# Designing a nanobody against an endonuclease domain-containing protein

A phenylalanine sits on a helix near the start of our target, an endonuclease domain-containing protein from Bacteroidota. Its aromatic ring belongs to a site that mixes oily side chains with charged ones. The binder is a nanobody, a single antibody domain with three variable loops, CDR1 to CDR3. None of these designs has been made or tested, so structures and outcomes alike are predictions.

The target sequence: MNAYKRVLSFAREMRKNPTPAEKYFWGKVRNRQLDGKKFNRQFIMQHDEVMDVPHFFIADFYCHEHRLVVELDGGIHKQQADYDKIREEVLKEMGFSIIRFPNELVLGDWPTVERRLRSCWL

The starting nanobody: QVQLVESGGGLVQAGGSLRLSCAASGRTSEIYLVGWFRQAPGKEREIVGAIDVSGGGTYYADSVRGRVTISRDYAQNTVYLQMNSLKPEDTAVYYCAASPFYSKRGLQNPLMYDYWGQGTQVTVSS

Computed backbone of the complex, before any changes:
């Protein structure tokens, strides 16, 4: 099975089984609920190709009108902050913006999340 | 296709160390991410850590934080899992796995990984 078919299958699985924070976020932004903006969840992006083999990134959420990637943070602890910076630089070179929220903020203080999202298009 | 072969497992006393190896062969350009997983009897398979071959980033589960290190030898297409200060609860079959894509939330999900090694047993006696 090629890489694209596998990443597509995995994205579908994640859409069926969201984390609590993902479910909450989606419930607040789906159907253009937030300022009429179109969001997709588990959005597949090809960001690199090595020896003719494409490499993919799955964004937690993506806002089409502003080319905005939204990442919800939780789970595994990172040991190298540089990894996130390198990935962010690649996305910015492709013309995307990135905003990150801790899961706790999404679940516990949606008004703050909403204000920060709006700051990306005001 | 990609083949992964683990080695380095065995019996070790609590407080000891082991280094596991994951040798990759075949079409290794397909590999973007290598994850180490473990499965104890009667438990679900769980992530130990992962390494991104494009940027060199590493990730570790809380249960092993500070006790493991993942590194890579690009010349030999081999990824290592160095485990120190081993505890009886680290007893498990350890697997390496590889994926052609990255998802931050998906790192701990075995379904994200397309290629798997056969596993190597690690037994920590007290």
């Amino acid at each position: 099975m090629n890489a694209y078919k596998r990443v597509l299958s995995f994205a579908r699985e994640m859409r069926k089984n969201p984390t609590p924070a993902e479910k909450y976020f989606w419930g607040k932004v789906r159907n253009r609920q937030l300022d009429g903006k179109k969001f997709n969840r588990q959005f597949i992006m090809q960001h690199d190709e090595v020896m003719d083999v494409p490499h993919f990134f799955i964004a937690d959420f993506y806002c089409h009108e502003h080319r905005l990637v939204v990442e919800l943070d939780g789970g595994i602890h990172k040991q190298q902050a540089d990894y996130d910076k390198i990935r962010e630089e690649v996305l910015k070179e492709m013309g995307f913006s990135i905003i990150r929220f801790p899961n706790e903020l999404v679940l516990g203080d949606w008004p703050t999340v909403e204000r920060r999202l709006r700051s990306c298009w005001l | 296709q990609v083949q992964l072969v683990e080695s380095g497992g065995g019996l070790v006393q609590a407080g000891g160390s082991l280094r596991l190896s994951c040798a990759a062969s075949g079409r290794t350009s397909e590999i973007y991410l290598v994850g180490w997983f473990r499965q104890a009897p009667g438990k679900e398979r769980e992530i130990v850590g992962a390494i991104d071959v494009s940027g060199g980033g590493t990730y570790y589960a809380d249960s092993v934080r500070g006790r493991v290190t993942i590194s890579r030898d690009y010349a030999q297409n081999t990824v290592y899992l160095q485990m120190n200060s081993l505890k009886p609860e680290d007893t498990a079959v350890y697997y390496c796995a590889a994926s052609p894509f990255y998802s931050k939330r998906g790192l701990q999900n075995p379904l994200m990984y397309d290629y798997w090694g056969q596993g190597t047993q690690v037994t920590v006696s007290s």

Numbering runs sequentially along each chain, with no antibody scheme, which makes that phenylalanine target Phe10. Replacements are always in the binder. Each variant is built on and compared with the best design so far, called the reference.

1. What does Ser103Asn do in CDR3? The starting nanobody has no reliably modelled position on the target, so the serine's partners are unknown. The replacement is expected to hurt. The variant cannot be placed with confidence either, leaving no contacts to explain the result.

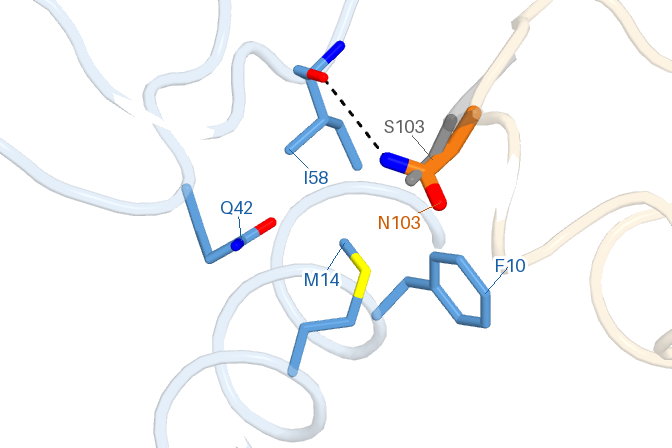
Ser103Asn near target Phe10, Met14 and Ile58, with the old side chain gray, the new one orange and target residues blue. Throughout, dashed lines are the polar contacts of just the one model drawn; the description keeps to bonds found in a majority of the models.

2. How do Ser54Asn in CDR2 and Lys104Arg in CDR3 fare together? Neither old residue has contacts we can trust. The pair is expected to help and becomes the reference. Binder Asn54 hydrogen-bonds to target His55, while binder Arg104 rests against target Glu71 and forms a salt bridge with Asp73, despite the target's positive Arg100 nearby. Arginine's broad charged tip plausibly suits this acidic patch, but either replacement could be responsible.

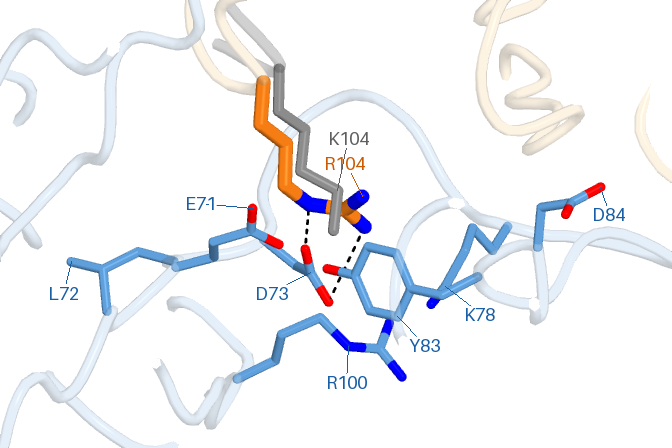
Lys104Arg with target residues including Glu71, Asp73, Asp84 and Arg100.

3. What about Gly57Asp in CDR2 with Asp114Tyr in CDR3? The glycine grazes target Asp82, and the old aspartate forms a salt bridge with target Arg6. This combination is expected to hurt badly, and the nanobody no longer has a dependable placement. Putting one acid near another and removing a charge pair are both possible causes.

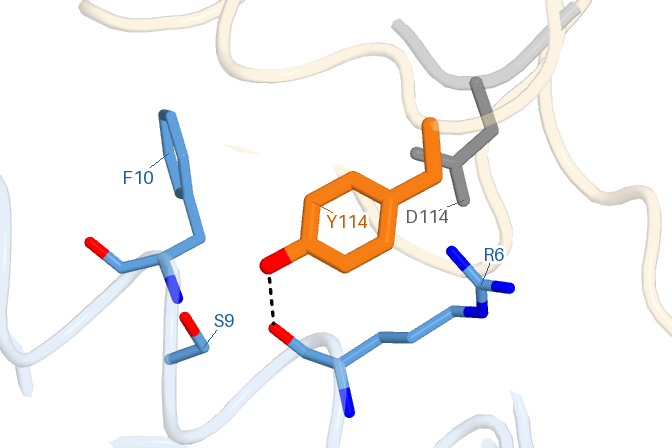
Asp114Tyr beside target Arg6, Ser9 and Phe10.

4. How does CDR2 respond to Gly56Pro? The glycine makes only glancing contact with target Asp84. Proline is expected to hurt, and the binding arrangement becomes uncertain. Its ring restricts the backbone, so it may forbid a loop shape that glycine allows.

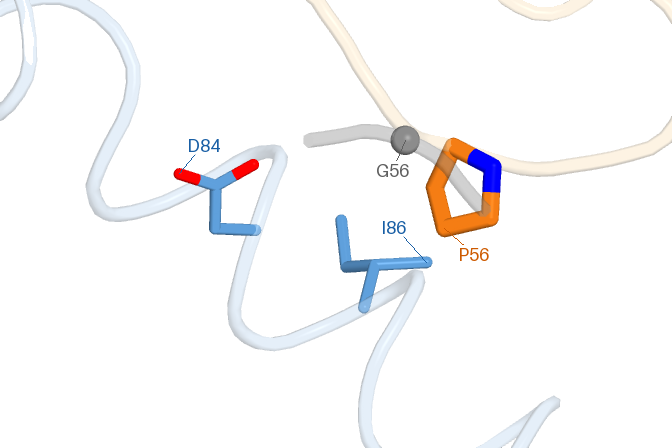
Gly56Pro near target Asp84 and Ile86.

5. What happens with Pro100Leu in CDR3? The proline brushes target Ala3, Pro54, His55 and Phe56. Leucine is expected to help, and it is carried forward. It settles against target Ala3, a small nonpolar partner that probably suits its oily tip. Elsewhere, binder Tyr102 gains a hydrogen bond to target Asp84, and binder Tyr59 trades target Ile76 for Gln79 and Gln80, so wider adjustments may contribute.

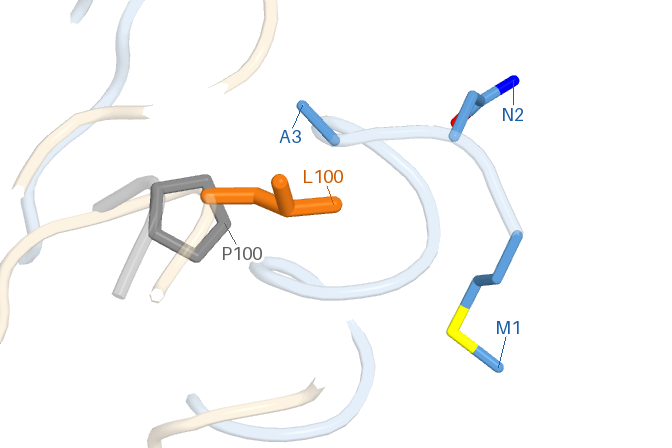
Pro100Leu beside target Met1, Asn2 and Ala3.

6. Does Ser29Pro in CDR1 make a difference? The serine has a backbone hydrogen bond with target His55. Predicted binding stays about the same, and the reference stands. Proline keeps that bond and adds contact with target Met51, but binder Arg104 loses target His77 and binder Gln108 loses target Ile76. These changes may cancel.

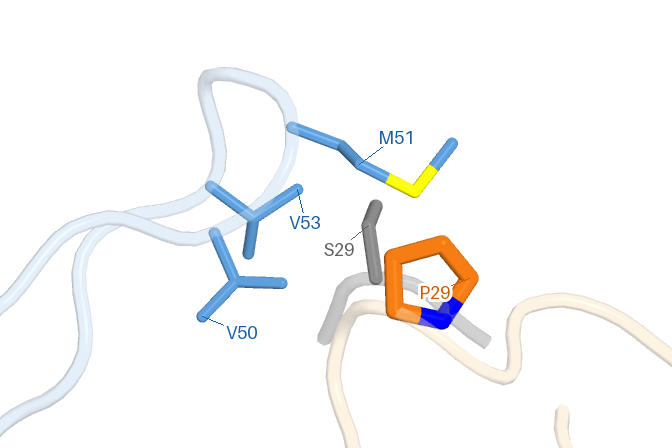
Ser29Pro with target Val50, Met51 and Val53.

7. What comes of adding a methyl group through Gly57Ala? In the current reference, this CDR2 glycine skims target Tyr83 and Ile86. The addition is expected to hurt. Alanine sits against target Tyr83, while binder Arg104 loses its packing with target His77. Perhaps glycine's backbone freedom matters more here than the extra contact.

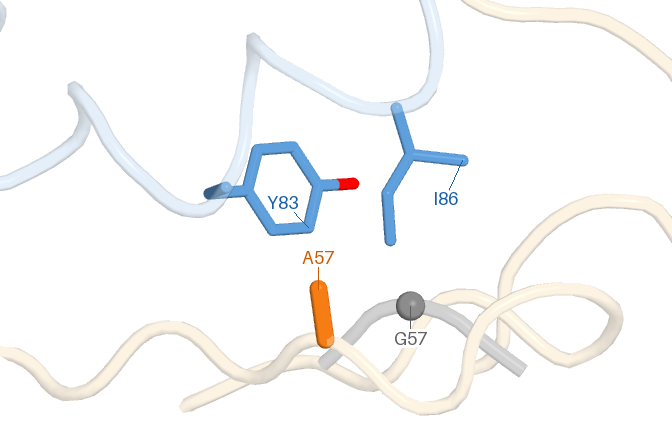
Gly57Ala next to target Tyr83 and Ile86.

8. How does Leu100Ile compare? The CDR3 leucine lies against target Ala3, and isoleucine is its isomer. The swap is expected to hurt a great deal. Isoleucine reaches both Ala3 and Val7 of the target, but binder Phe101 loses target Arg6, binder Ser103 loses target Phe10, and binder Arg104 loses a salt bridge to target Asp60. Branching next to the backbone may unsettle the rest of the loop.

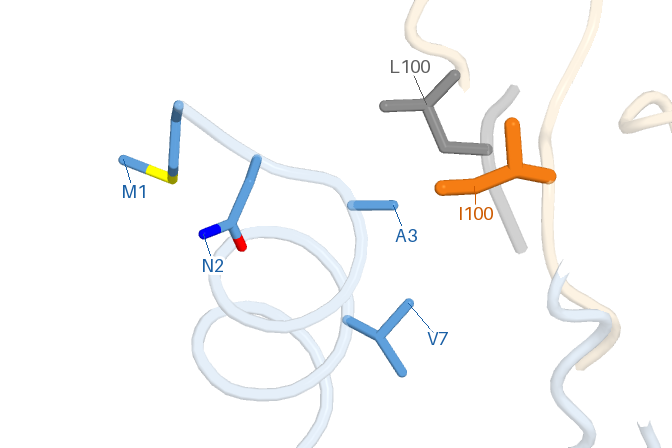
Leu100Ile among target Met1, Asn2, Ala3 and Val7.

9. What does Thr58Asn bring to CDR2? The threonine only just reaches target Tyr83. Little change is expected, and the variant is set aside. Asparagine touches that tyrosine just as lightly. Binder Asp52 gains a hydrogen bond to it, possibly offset by lost contacts with target His77 and Ile76.

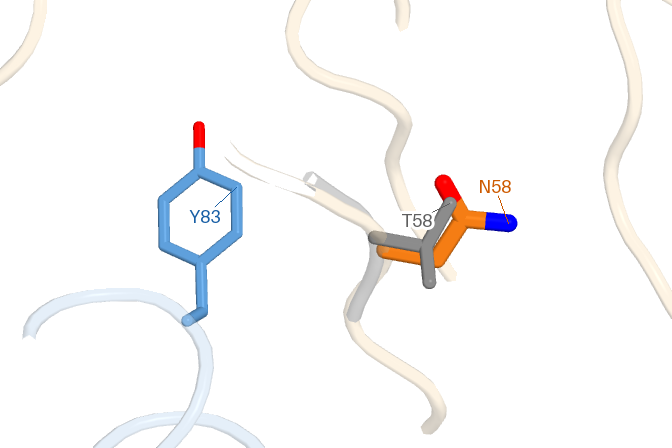
Thr58Asn near target Tyr83.

10. What if Gly57Thr in CDR2 accompanies Tyr102Trp in CDR3? The glycine lightly contacts target Tyr83 and Ile86. The binder's tyrosine pairs its backbone with target Phe56 and Ile58, nestles against Phe57, Tyr83 and Arg87, and hydrogen-bonds to Gln80 and Asp84. Together the replacements are expected to hurt severely, and no convincing complex emerges. Tryptophan is bulkier and lacks the hydroxyl, so it may fit poorly, although losing the glycine is also suspect.

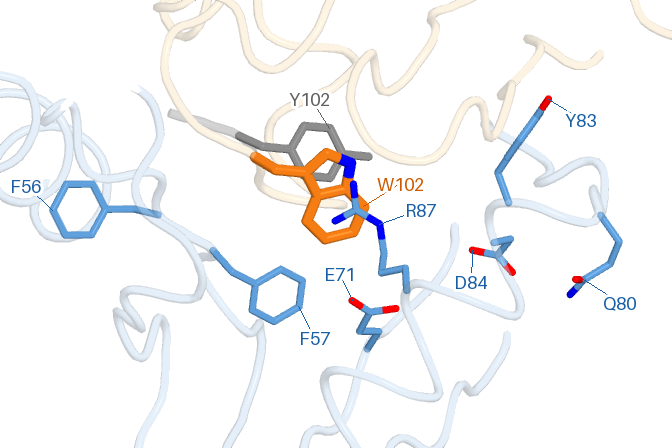
Tyr102Trp with target residues including Phe57, Gln80, Tyr83, Asp84 and Arg87.

11. How does Leu111Lys in CDR3 play out? The leucine meets target Arg6 through a backbone hydrogen bond. This replacement is expected to help, giving a new reference. Lysine keeps the same bond, and binder Arg65, in the framework, gains contact with target Gln79, while contacts with target His77 and Ile76 drop away. None of this clearly explains the improvement.

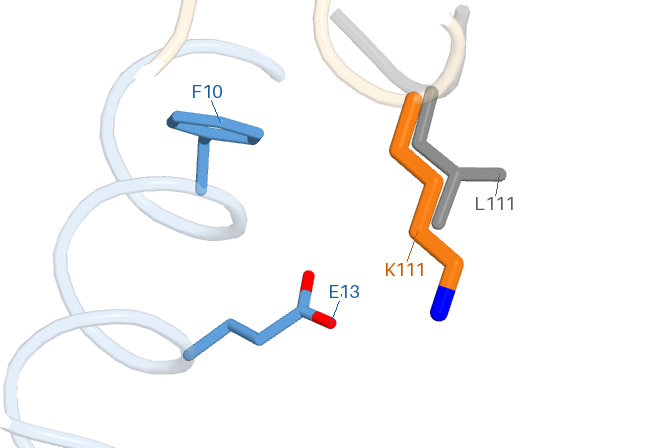
Leu111Lys near target Phe10 and Glu13.

12. What happens when Thr58Asn returns alongside Asn109Asp in CDR3? The threonine grazes target Tyr83, and binder Asn109 has no consistent partner on the target. The two are expected to help, and both enter the reference. Binder Asn58 still only brushes target Tyr83, binder Asp109 skims target Phe10, and binder Asn54 gains target His47. The earlier neutral result for Thr58Asn hints at a role for the aspartate, but the reference has since changed, and these light contacts settle little.

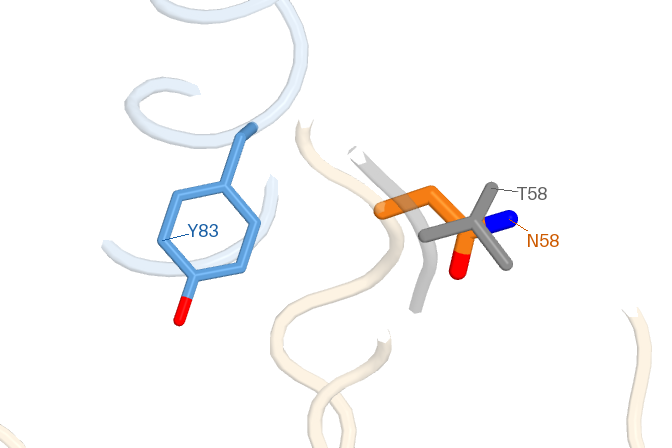
Thr58Asn shown with target Tyr83.

13. What is the effect of Asp114Ala? This CDR3 aspartate leans on target Arg6 and pairs with its charge. Alanine is expected to neither help nor hurt appreciably, so the reference keeps aspartate. Contact with target Arg6 survives without the salt bridge, and binder Tyr102 regains a hydrogen bond to target Asp84. The charge pair seems dispensable here, perhaps because other contacts compensate.

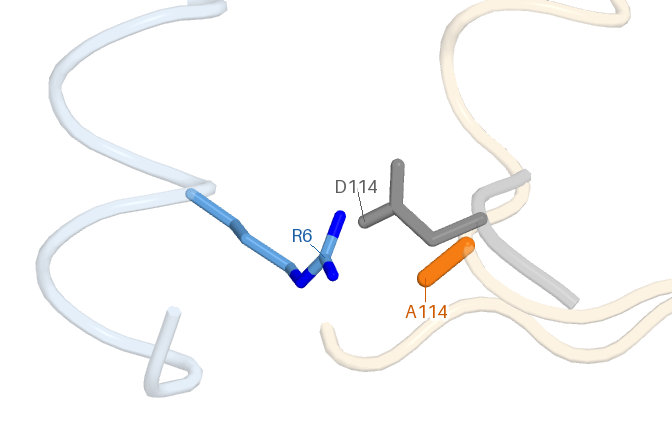
Asp114Ala beside target Arg6.

14. How does Ser29Pro behave in the current reference? The CDR1 serine still has its backbone bond with target His55. This time, proline is expected to hurt. It again keeps the bond and touches target Met51, but the losses differ: binder Tyr32 leaves target Phe57, binder Asn54 leaves target His47, and binder Asp52 loses its hydrogen bond to target Tyr83. The cost of stiffening this loop apparently depends on the surrounding interface.

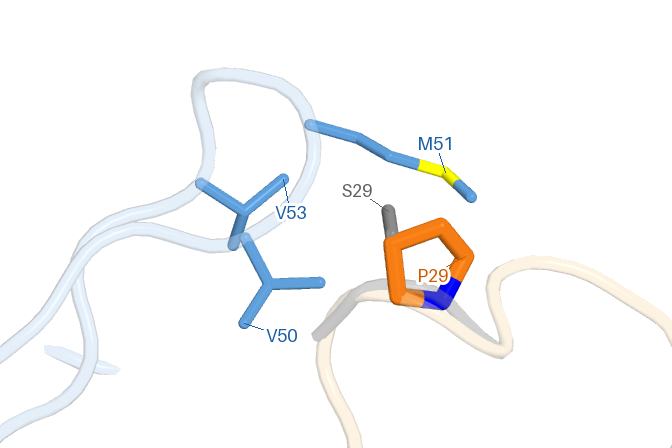
Ser29Pro alongside target Val50, Met51 and Val53.

15. What do Leu100Arg and Asp114Met do to CDR3? The leucine contacts target Met1 and Ala3, and the aspartate holds its salt bridge with target Arg6. The pair is expected to hurt heavily. The new arginine touches target Ala3 and Val53 and bonds to the backbone of Pro54 and Phe56, while methionine lies against target Ala3 and Arg6. The nanobody shifts, breaking hydrogen bonds to target His47 and Tyr83, which may outweigh the new contacts.

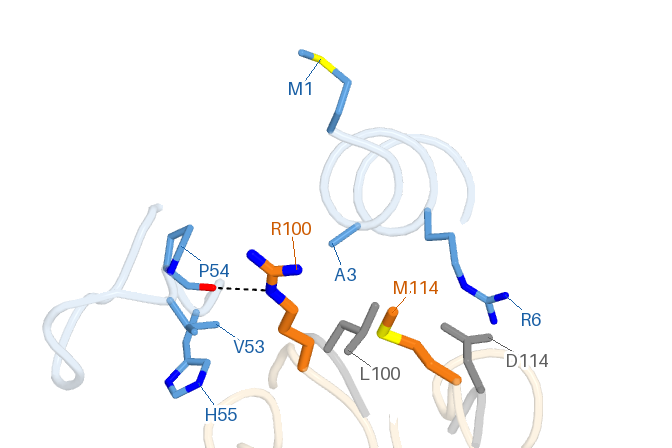
Leu100Arg and Asp114Met with target residues including Met1, Ala3, Arg6, Val53 and Pro54.

16. Where does combining Gly56Arg in CDR2 with Phe101Tyr in CDR3 lead? The glycine skims target Tyr83, Ile86 and Arg87, and the phenylalanine sits among target Arg6, Val7, Phe10 and Ile58. These replacements are expected to hurt greatly. Tyrosine keeps the ring's partners and adds target Phe56, while arginine bonds to target His47 and touches Ile86. Binder Tyr32, however, loses contacts with target Phe57 and Arg87. The arginine may crowd its neighbours, or the hydroxyl may suit the oily patch poorly.

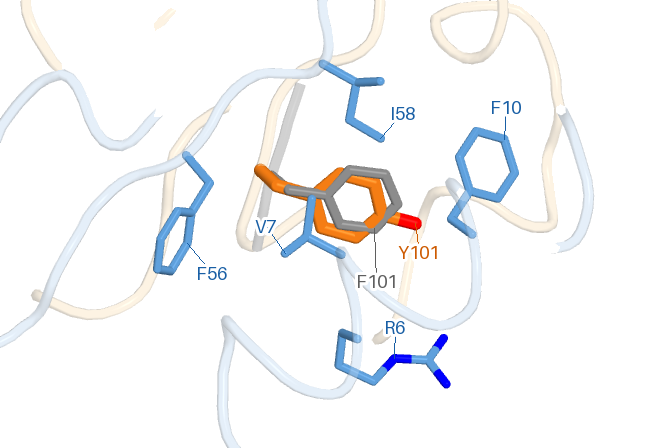
Phe101Tyr among target Arg6, Val7, Phe10, Phe56 and Ile58.

The best design is variant 12, carrying Ser54Asn, Thr58Asn, Pro100Leu, Lys104Arg, Asn109Asp and Leu111Lys. It is predicted to bind far better than the starting nanobody, with a confidently modelled interface.

Its sequence: QVQLVESGGGLVQAGGSLRLSCAASGRTSEIYLVGWFRQAPGKEREIVGAIDVNGGGNYYADSVRGRVTISRDYAQNTVYLQMNSLKPEDTAVYYCAASLFYSRRGLQDPKMYDYWGQGTQVTVSS

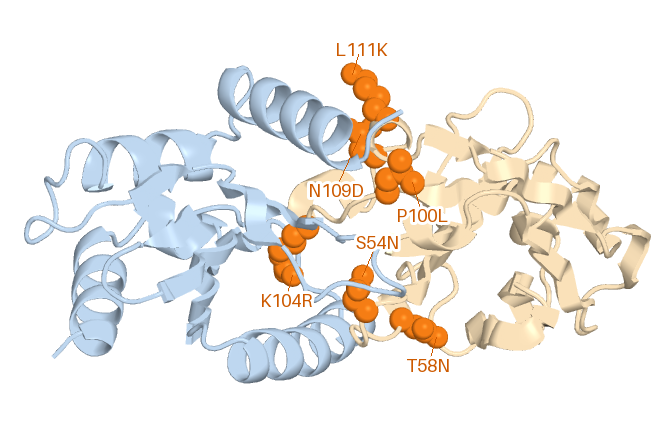
The final complex, with the target pale blue, the binder pale orange and side chains that differ from the start as orange spheres.

For this target, the predictions favor a CDR3 that runs from nonpolar to positively charged. Binder Leu100 covers target Met1 and Ala3, binder Phe101 fills the patch around target Phe10, and binder Tyr102 pairs with the target's strand at Phe56 and Ile58. After the small Ser103, the binder's Arg104 forms salt bridges with target Asp73 and Asp84, and its Arg105, never varied, pairs with target Glu22.

The other loops supply polar support: binder Tyr32 bonds to target His47 and Arg87, binder Asp52 to target Tyr83, and binder Asn54 to target His55. Lysine is preferred to leucine at binder position 111, while the charge at 114 appears optional.

The predictions also favor keeping glycine at binder positions 56 and 57, and avoiding isoleucine at 100 and proline at 29. Larger aromatics at 101 and 102 deserve caution, though they appear only in paired replacements. Throughout, a new local contact is worth judging against what the rest of the interface gives up.